A nanobody against a DUF4242 domain-containing protein

The target is a DUF4242 domain-containing protein from the PVC group.

Target sequence: MKAMAKFMCTHTLPAGKFSADQLRQFAQAAQQDPAVKGYRSFANLAEGKAVCVMEAANKDAVAAWFQKMGMPFDSITKVELEGERGTIQTA

Starting nanobody, numbered sequentially along the chain: DVQLVESGGGLVQAGGSLRLSCAASGFTLSTGMLYWGRQAPGKGREWVSFILTGLGITAYASSVKGRFTISRDNAKNTLYLQMNNLKPEDTALYYCAKAVTDSDGKTTESWGQGTQVTVSS

Predicted starting complex, target first:
Amino acid sequence: MKAMAKFMCTHTLPAGKFSADQLRQFAQAAQQDPAVKGYRSFANLAEGKAVCVMEAANKDAVAAWFQKMGMPFDSITKVELEGERGTIQTA
Amino acid sequence: DVQLVESGGGLVQAGGSLRLSCAASGFTLSTGMLYWGRQAPGKGREWVSFILTGLGITAYASSVKGRFTISRDNAKNTLYLQMNNLKPEDTALYYCAKAVTDSDGKTTESWGQGTQVTVSS
Repeated sequence: MKAMAKFMCTHTLPAGKFSADQLRQFAQAAQQDPAVKGYRSFANLAEGKAVCVMEAANKDAVAAWFQKMGMPFDSITKVELEGERGTIQTA
Repeated sequence: DVQLVESGGGLVQAGGSLRLSCAASGFTLSTGMLYWGRQAPGKGREWVSFILTGLGITAYASSVKGRFTISRDNAKNTLYLQMNNLKPEDTALYYCAKAVTDSDGKTTESWGQGTQVTVSS
């Protein structure tokens, strides 16, 4: 049984070249993958910025998934804490 | 040994078409970001088009959108650029590349030597 963790992934994309529908396709593909699951994403496509939080066993599984998809990324960082509306909790 | 080899360039009249090929050996074109770039004489390199291999998402520079089409054939391990309605401004050395990002966010690129496209007026 693999323990799953959350990984924050940052992306710099060509500004204005991606559509919301394309991002939905990536999100759907992540939910179908045996090694990763999408948890939450934030994006401004006009500015070419995205942050995706992915669930996986380790950082390398996340990197392999993005490499398989052909999606470049700037960083993958394990998430220790997450906050929502002023509440901080262990991720 | 890892190589990208472009072919299909040549001399063509304005308004004409060419199809460029980029054959890969030593690695596959089934993963990563694949793209075509060009460099006109005395100018810097210019991004032309890319394809993201997983879902086949494509994008184009505004100067070529609607005229050029990027595609790939995984069975032949080959990337293509179909160029229609060519203009003298499209004259350049065209090269293909593959970019891969490792788990630390470091991107490495593999480049071809290029194929010359010359568009006469």

All structures here are computed, as is every verdict on whether a replacement helps, harms or preserves binding; none is measured.

The first variant makes the replacements S30A and L55V, and predicted affinity holds about level. Binder position 30 only grazes the target's Lys68 either way. In CDR2, the shorter Val55 keeps the target's Gln25 and Phe26 and trades contact with Met69 for a backbone hydrogen bond to Gln25, perhaps an even exchange. The starting design remains the baseline.

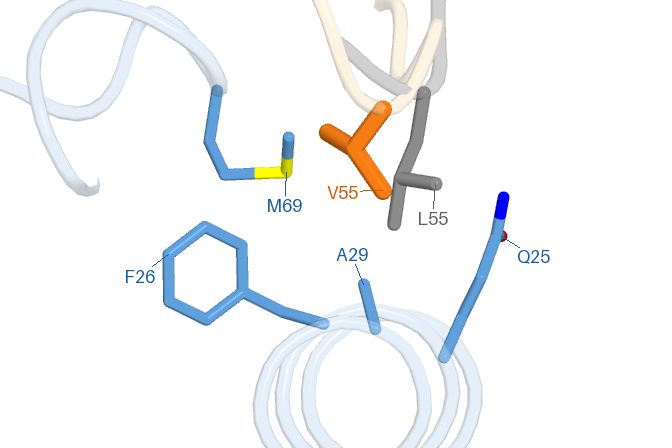
L55V with the old side chain in gray, the new in orange, and target residues Gln25, Phe26, Ala29 and Met69 in blue. Dashes in these pictures mark polar contacts in a single prediction; the text counts only contacts that most of the models share.

With D102S and G105L in CDR3, predicted affinity falls. The original residues sit at the fringe of the interface, Asp102 near the target's Gln67 and Phe73, and Gly105 near its Phe73 and Asp74. The variant cannot be placed reliably on the target, so the cause is unclear, and both replacements are dropped.

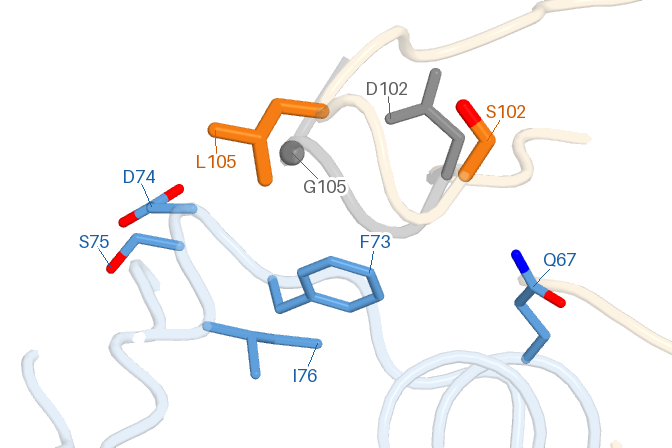
D102S and G105L with target Gln67, Phe73 and Asp74.

A99K with T101S, also in CDR3, comes out ahead in the prediction. Ala99 has no stable partner, whereas Lys99 reaches the target's Pro72, probably with the hydrocarbon part of its side chain; the binder's Met33 now meets that proline too. Ser101 keeps the threonine's backbone hydrogen bond to target Gln67 and its contact with Phe73, and adds a hydrogen bond to the Phe73 backbone. Either replacement could be responsible, and both enter the baseline.

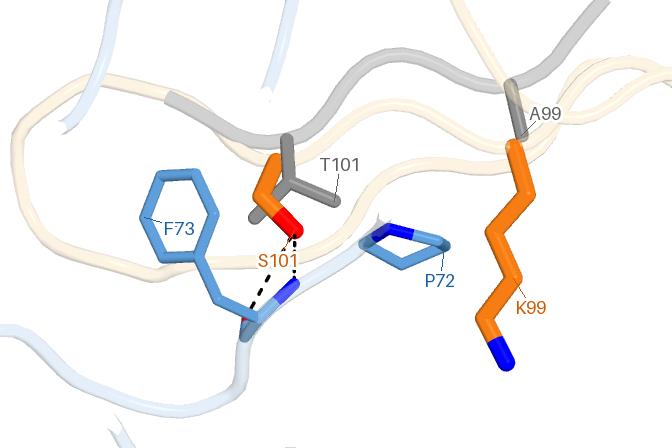
A99K and T101S with target Pro72 and Phe73.

F50L in CDR2 raises predicted affinity and is kept. Phe50 lies against the target's Pro14 and Phe18, Leu50 against Phe18 alone. The binder also loses the backbone hydrogen bond from Gly32 to target Gln67 and the contact of Leu55 with target Phe26. These losses do not explain a gain, though leucine may fit the space more easily than a rigid ring.

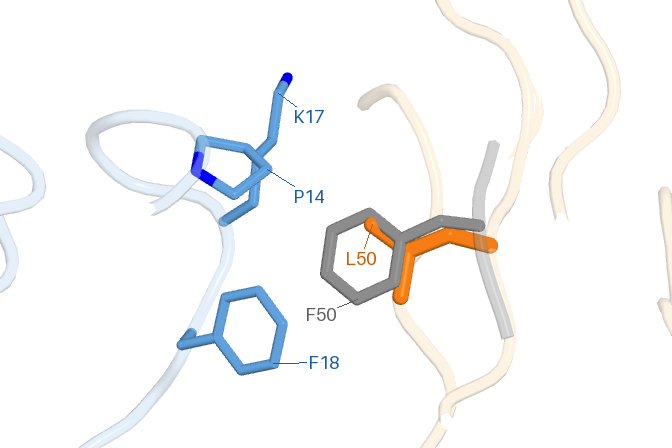
F50L with target Pro14, Lys17 and Phe18.

At the same position, L50D comes out behind in the prediction. Asp50 loses hold of the target's Phe18, and new hydrogen bonds from binder residues 32, 53 and 54 to the target backbone at Gln67 and Lys68 do not compensate. A short, charged side chain is probably a poor neighbor for the aromatic ring, and Leu50 stays.

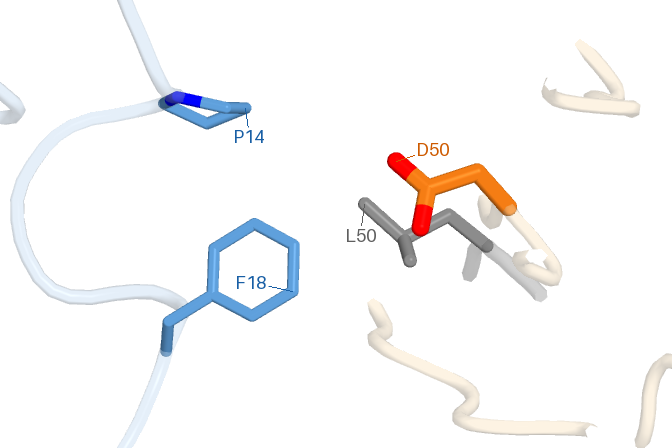
L50D with target Pro14 and Phe18.

When M33F in CDR1 is paired with K99L, predicted affinity falls steeply. Met33 and Lys99 both rest against the target's Pro72 in the baseline, while the variant has no dependable docked structure. The proline may be better served by flexible, unbranched chains, but the two effects cannot be separated. Neither replacement is kept.

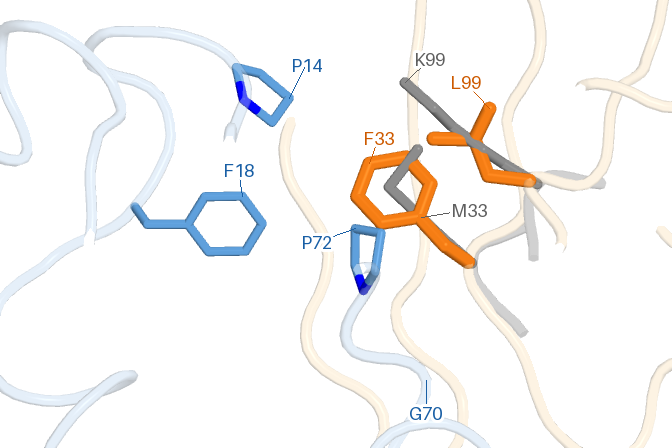
M33F and K99L with target Pro14, Phe18, Gly70 and Pro72.

T58F with K99F comes out far behind in the prediction and is discarded. In the baseline, the backbone of Thr58 bonds to the target's Gln22 and Lys99 meets its Pro72; where the phenylalanines would lie is uncertain. Removal of Lys99 is common to this setback and the previous one, which suggests, without proving, that the lysine matters.

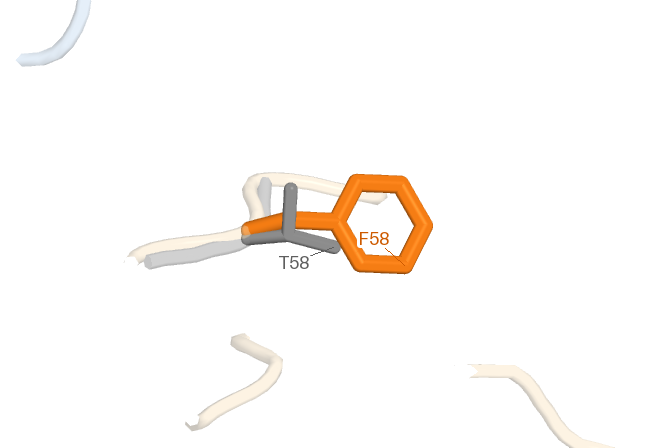
T58F, with no target residue close enough to be drawn.

The variant carrying T53M and L55I in CDR2 rises in predicted affinity and becomes the baseline. Like the leucine, Ile55 touches the target's Gln25 and Met69, but it exchanges Ala29 for Phe26 and adds a backbone hydrogen bond with Met69. Met53, like Thr53, only skims the target. Nearby, the binder's Thr31 settles against target Lys68, and its Gly32 and Gly54 bond to the target backbone at Gln67 and Lys68, respectively. Together the replacements appear to seat CDR1 and CDR2 more closely on this helix end.

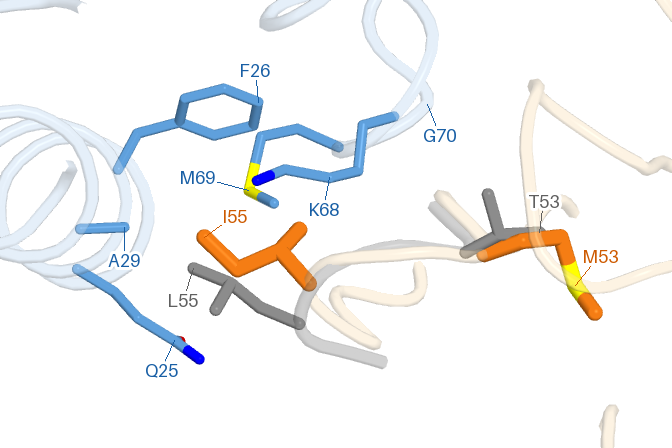
T53M and L55I with target Gln25, Phe26, Lys68 and Met69.

Combining G32T with T58N lowers predicted affinity sharply, and the baseline stands. Both original residues bond through their backbones, Gly32 to the target's Gln67 and Thr58 to its Gln22. The variant yields no trustworthy arrangement. A side chain at position 32 might obstruct the close approach of the backbones, although Asn58 could also be at fault.

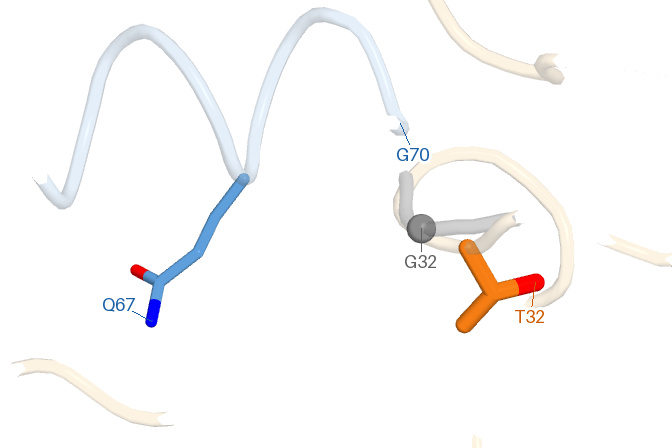
G32T with target Gln67 and Gly70.

V100A in CDR3 comes out behind in the prediction. Val100 makes only glancing contact with the target's Gln67, and alanine makes no steady contact. The recently gained links from the binder's Thr31, Gly32 and Gly54 to target Gln67 and Lys68 also disappear. Valine may therefore support the neighboring loops, and it is retained.

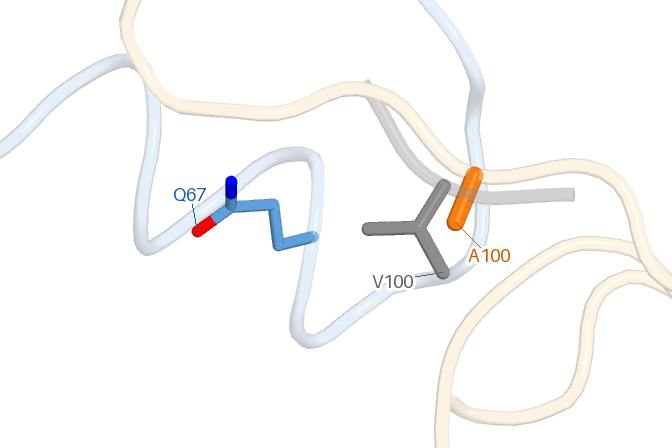
V100A with target Gln67.

T31G in CDR1 leaves predicted affinity essentially unchanged. Thr31 leans on the target's Lys68, whereas glycine merely brushes Gln67 and Lys68, so the threonine's contact seems to contribute little. The baseline keeps Thr31.

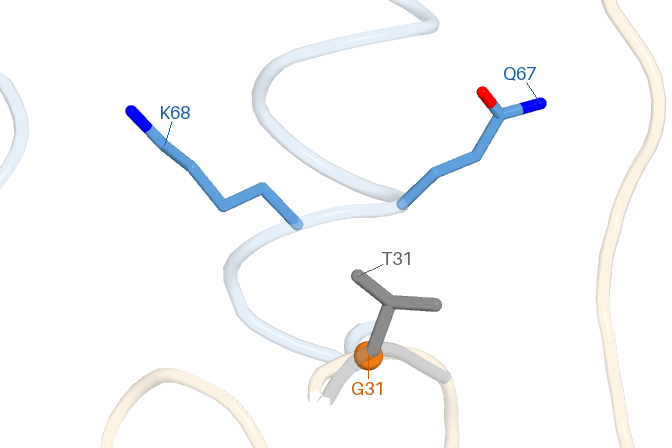
T31G with target Gln67 and Lys68.

After G54E in CDR2, predicted affinity falls a long way. Gly54 forms backbone hydrogen bonds with the target's Lys68 and Met69, and with glutamate no reliable complex emerges. An acid beside a lysine might look attractive, but the loop probably needs the small size or conformational freedom of glycine, which stays.

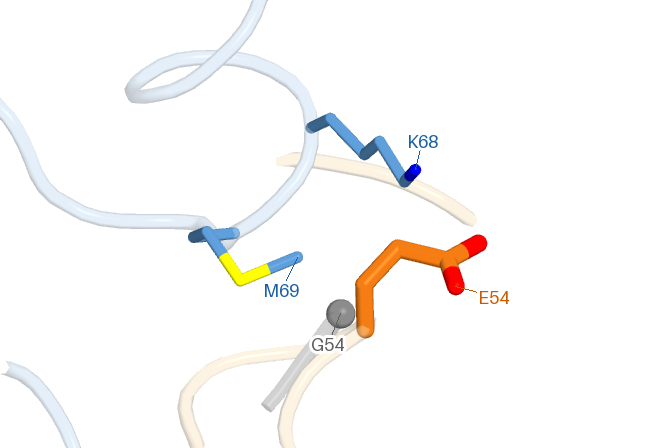
G54E with target Lys68 and Met69.

D104G with G105Y comes out behind in the prediction and is not adopted. Tyr105 lies along the target's Lys59, Ser75 and Ile76, with hydrogen bonds to Lys59 and the Ile76 backbone, far more than Gly105 offers. However, the salt bridge from Asp104 to target Lys59 is gone, as are hydrogen bonds from the binder's Gly54 and Ser62 to target Lys68 and Lys17. The lost charge pair may be worth more than the added surface, though neither replacement is tested alone.

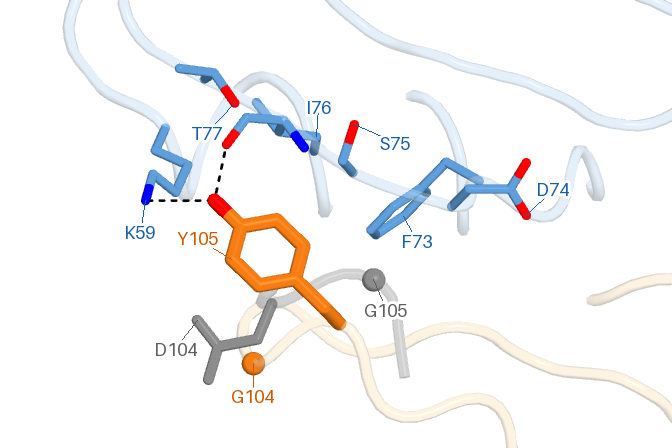
D104G and G105Y with target Lys59, Phe73, Ser75 and Ile76.

I57V and S101M together bring a large fall in predicted affinity and are set aside. Ile57 spans the target's Phe18, Gln22, Gln25 and Phe26, and Ser101 bonds to its Gln67 and Phe73. The variant's placement is too uncertain to give new contacts. Valine may underfill the first site, while methionine brings bulk and no hydroxyl to the second.

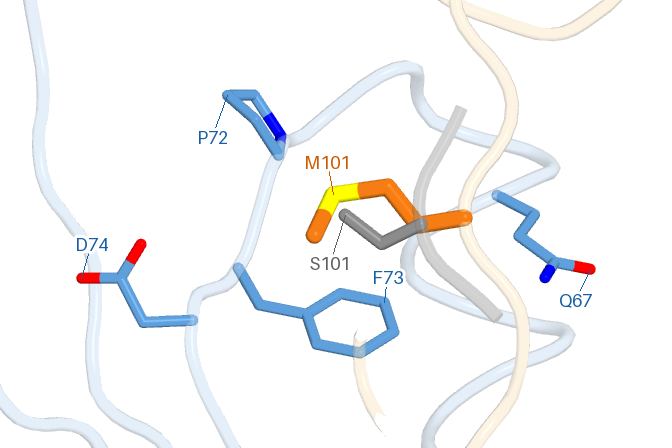
S101M with target Gln67, Pro72, Phe73 and Asp74.

M53T restores the original threonine and comes out behind in the prediction. Neither residue does more than skim the target near Met69 and Gly70. Yet the links from binder residues 31, 32 and 54 to target Gln67 and Lys68 vanish, while the binder's Met33 gains a backbone bond to target Gly70. Met53 thus helps in its own right, plausibly by shaping the loops, and is retained.

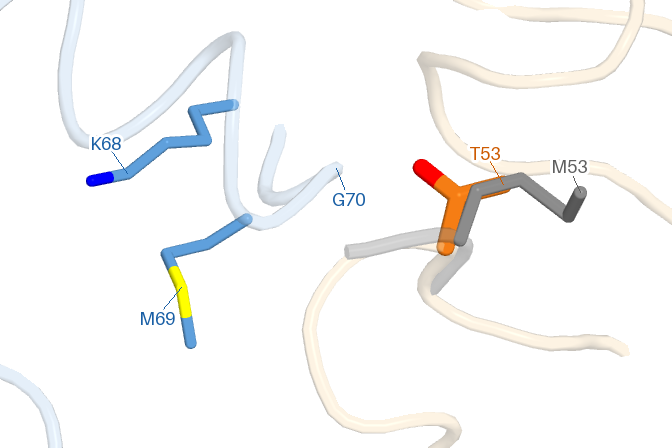
M53T with target Lys68, Met69 and Gly70.

Another reversal, L50F, lowers predicted affinity. The ring touches the target's Pro14 as well as Phe18, but the binder's Trp47, Leu52 and Ile57 lose their respective contacts with target Pro14, Met71 and Phe18. Phenylalanine seems to gain surface at its neighbors' expense, and Leu50 remains.

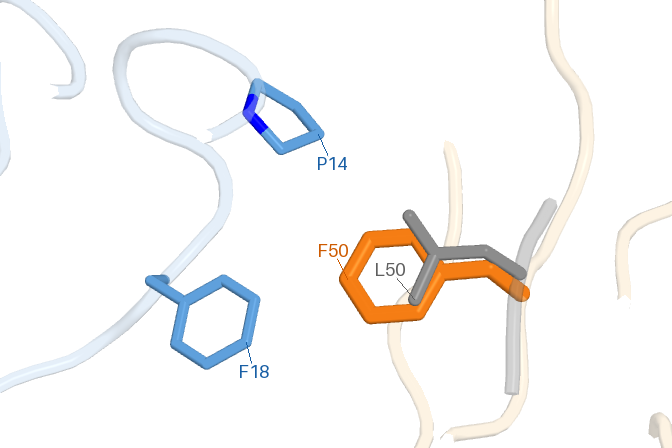
L50F with target Pro14 and Phe18.

With L29F in CDR1, predicted affinity rises, and the replacement joins the baseline. Neither side chain has a lasting contact with the target, so the interface offers no explanation. The larger residue might steady CDR1 from within the nanobody.

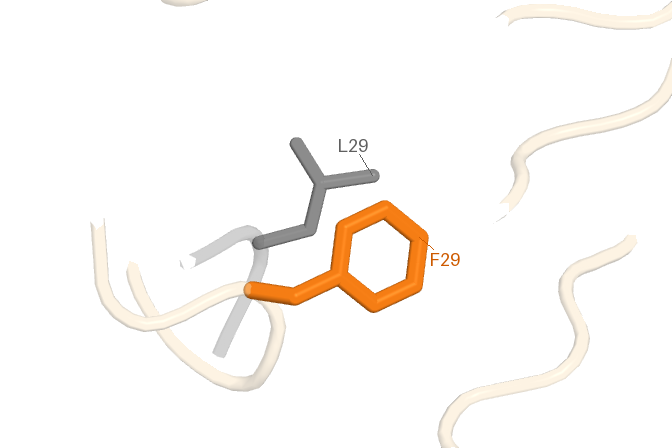
L29F, with no target residue close enough to be drawn.

S101G comes out far behind in the prediction and is rejected. Glycine loses the serine's hydrogen bonds to the target's Gln67 and Phe73 and hardly meets either residue. The binder's Ser103 gains contact with target Lys59, but Met33 and Leu52 part from target Pro72 and Met71, and Ile55 loses its backbone bond with target Met69. Ser101 appears to be an anchor whose influence reaches all three loops.

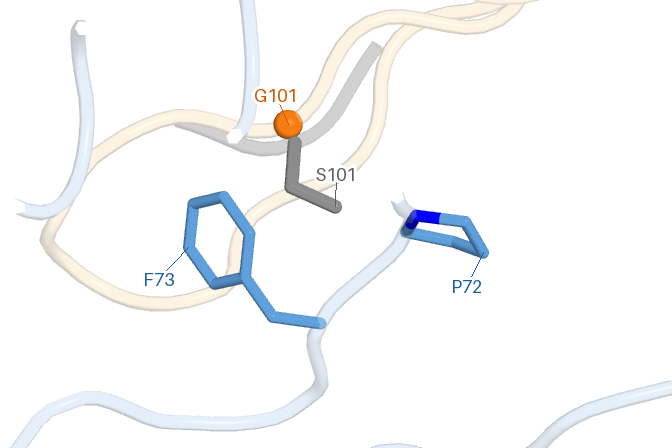
S101G with target Pro72 and Phe73.

The best design overall carries L29F, F50L, T53M, L55I, A99K and T101S. It comes out far ahead of the starting nanobody in the prediction, and its interface is modelled with moderate confidence.

Final sequence: DVQLVESGGGLVQAGGSLRLSCAASGFTFSTGMLYWGRQAPGKGREWVSLILMGIGITAYASSVKGRFTISRDNAKNTLYLQMNNLKPEDTALYYCAKKVSDSDGKTTESWGQGTQVTVSS

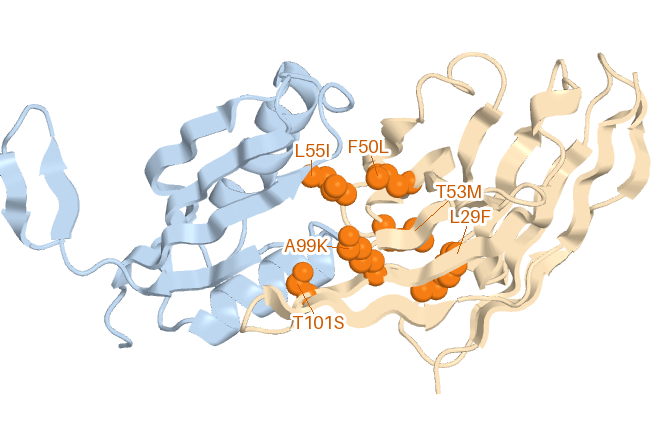
The final complex, with the target in pale blue, the binder in pale orange and side chains that differ from the start as orange spheres.

Against this target, the predictions favor aliphatic side chains in CDR2, with Leu50, Leu52, Ile55 and Ile57 covering the target surface around Phe18, Phe26 and Met69. At binder position 50, leucine does better than phenylalanine or aspartate. Where the binder's backbone meets the target's from Gln67 to Met69, they favor glycine at position 54 and, less certainly, at 32. The target's Pro72 and Phe73 appear to suit the long, flexible Met33 and Lys99 and a small hydroxyl side chain at binder position 101, while Ser103 and Asp104 supply polar partners for target Asp60 and Lys59. The binder's Phe29, Met53 and Val100 are favored despite little or no direct contact, whereas position 31 tolerates losing its side chain.

The predictions argue against an acid at binder position 50 or 54 and against trimming position 100 to alanine or 101 to glycine. On the weaker evidence of paired replacements, they also discourage leucine or phenylalanine at 99, methionine at 101, bulk at 105 and giving up the Asp104 salt bridge.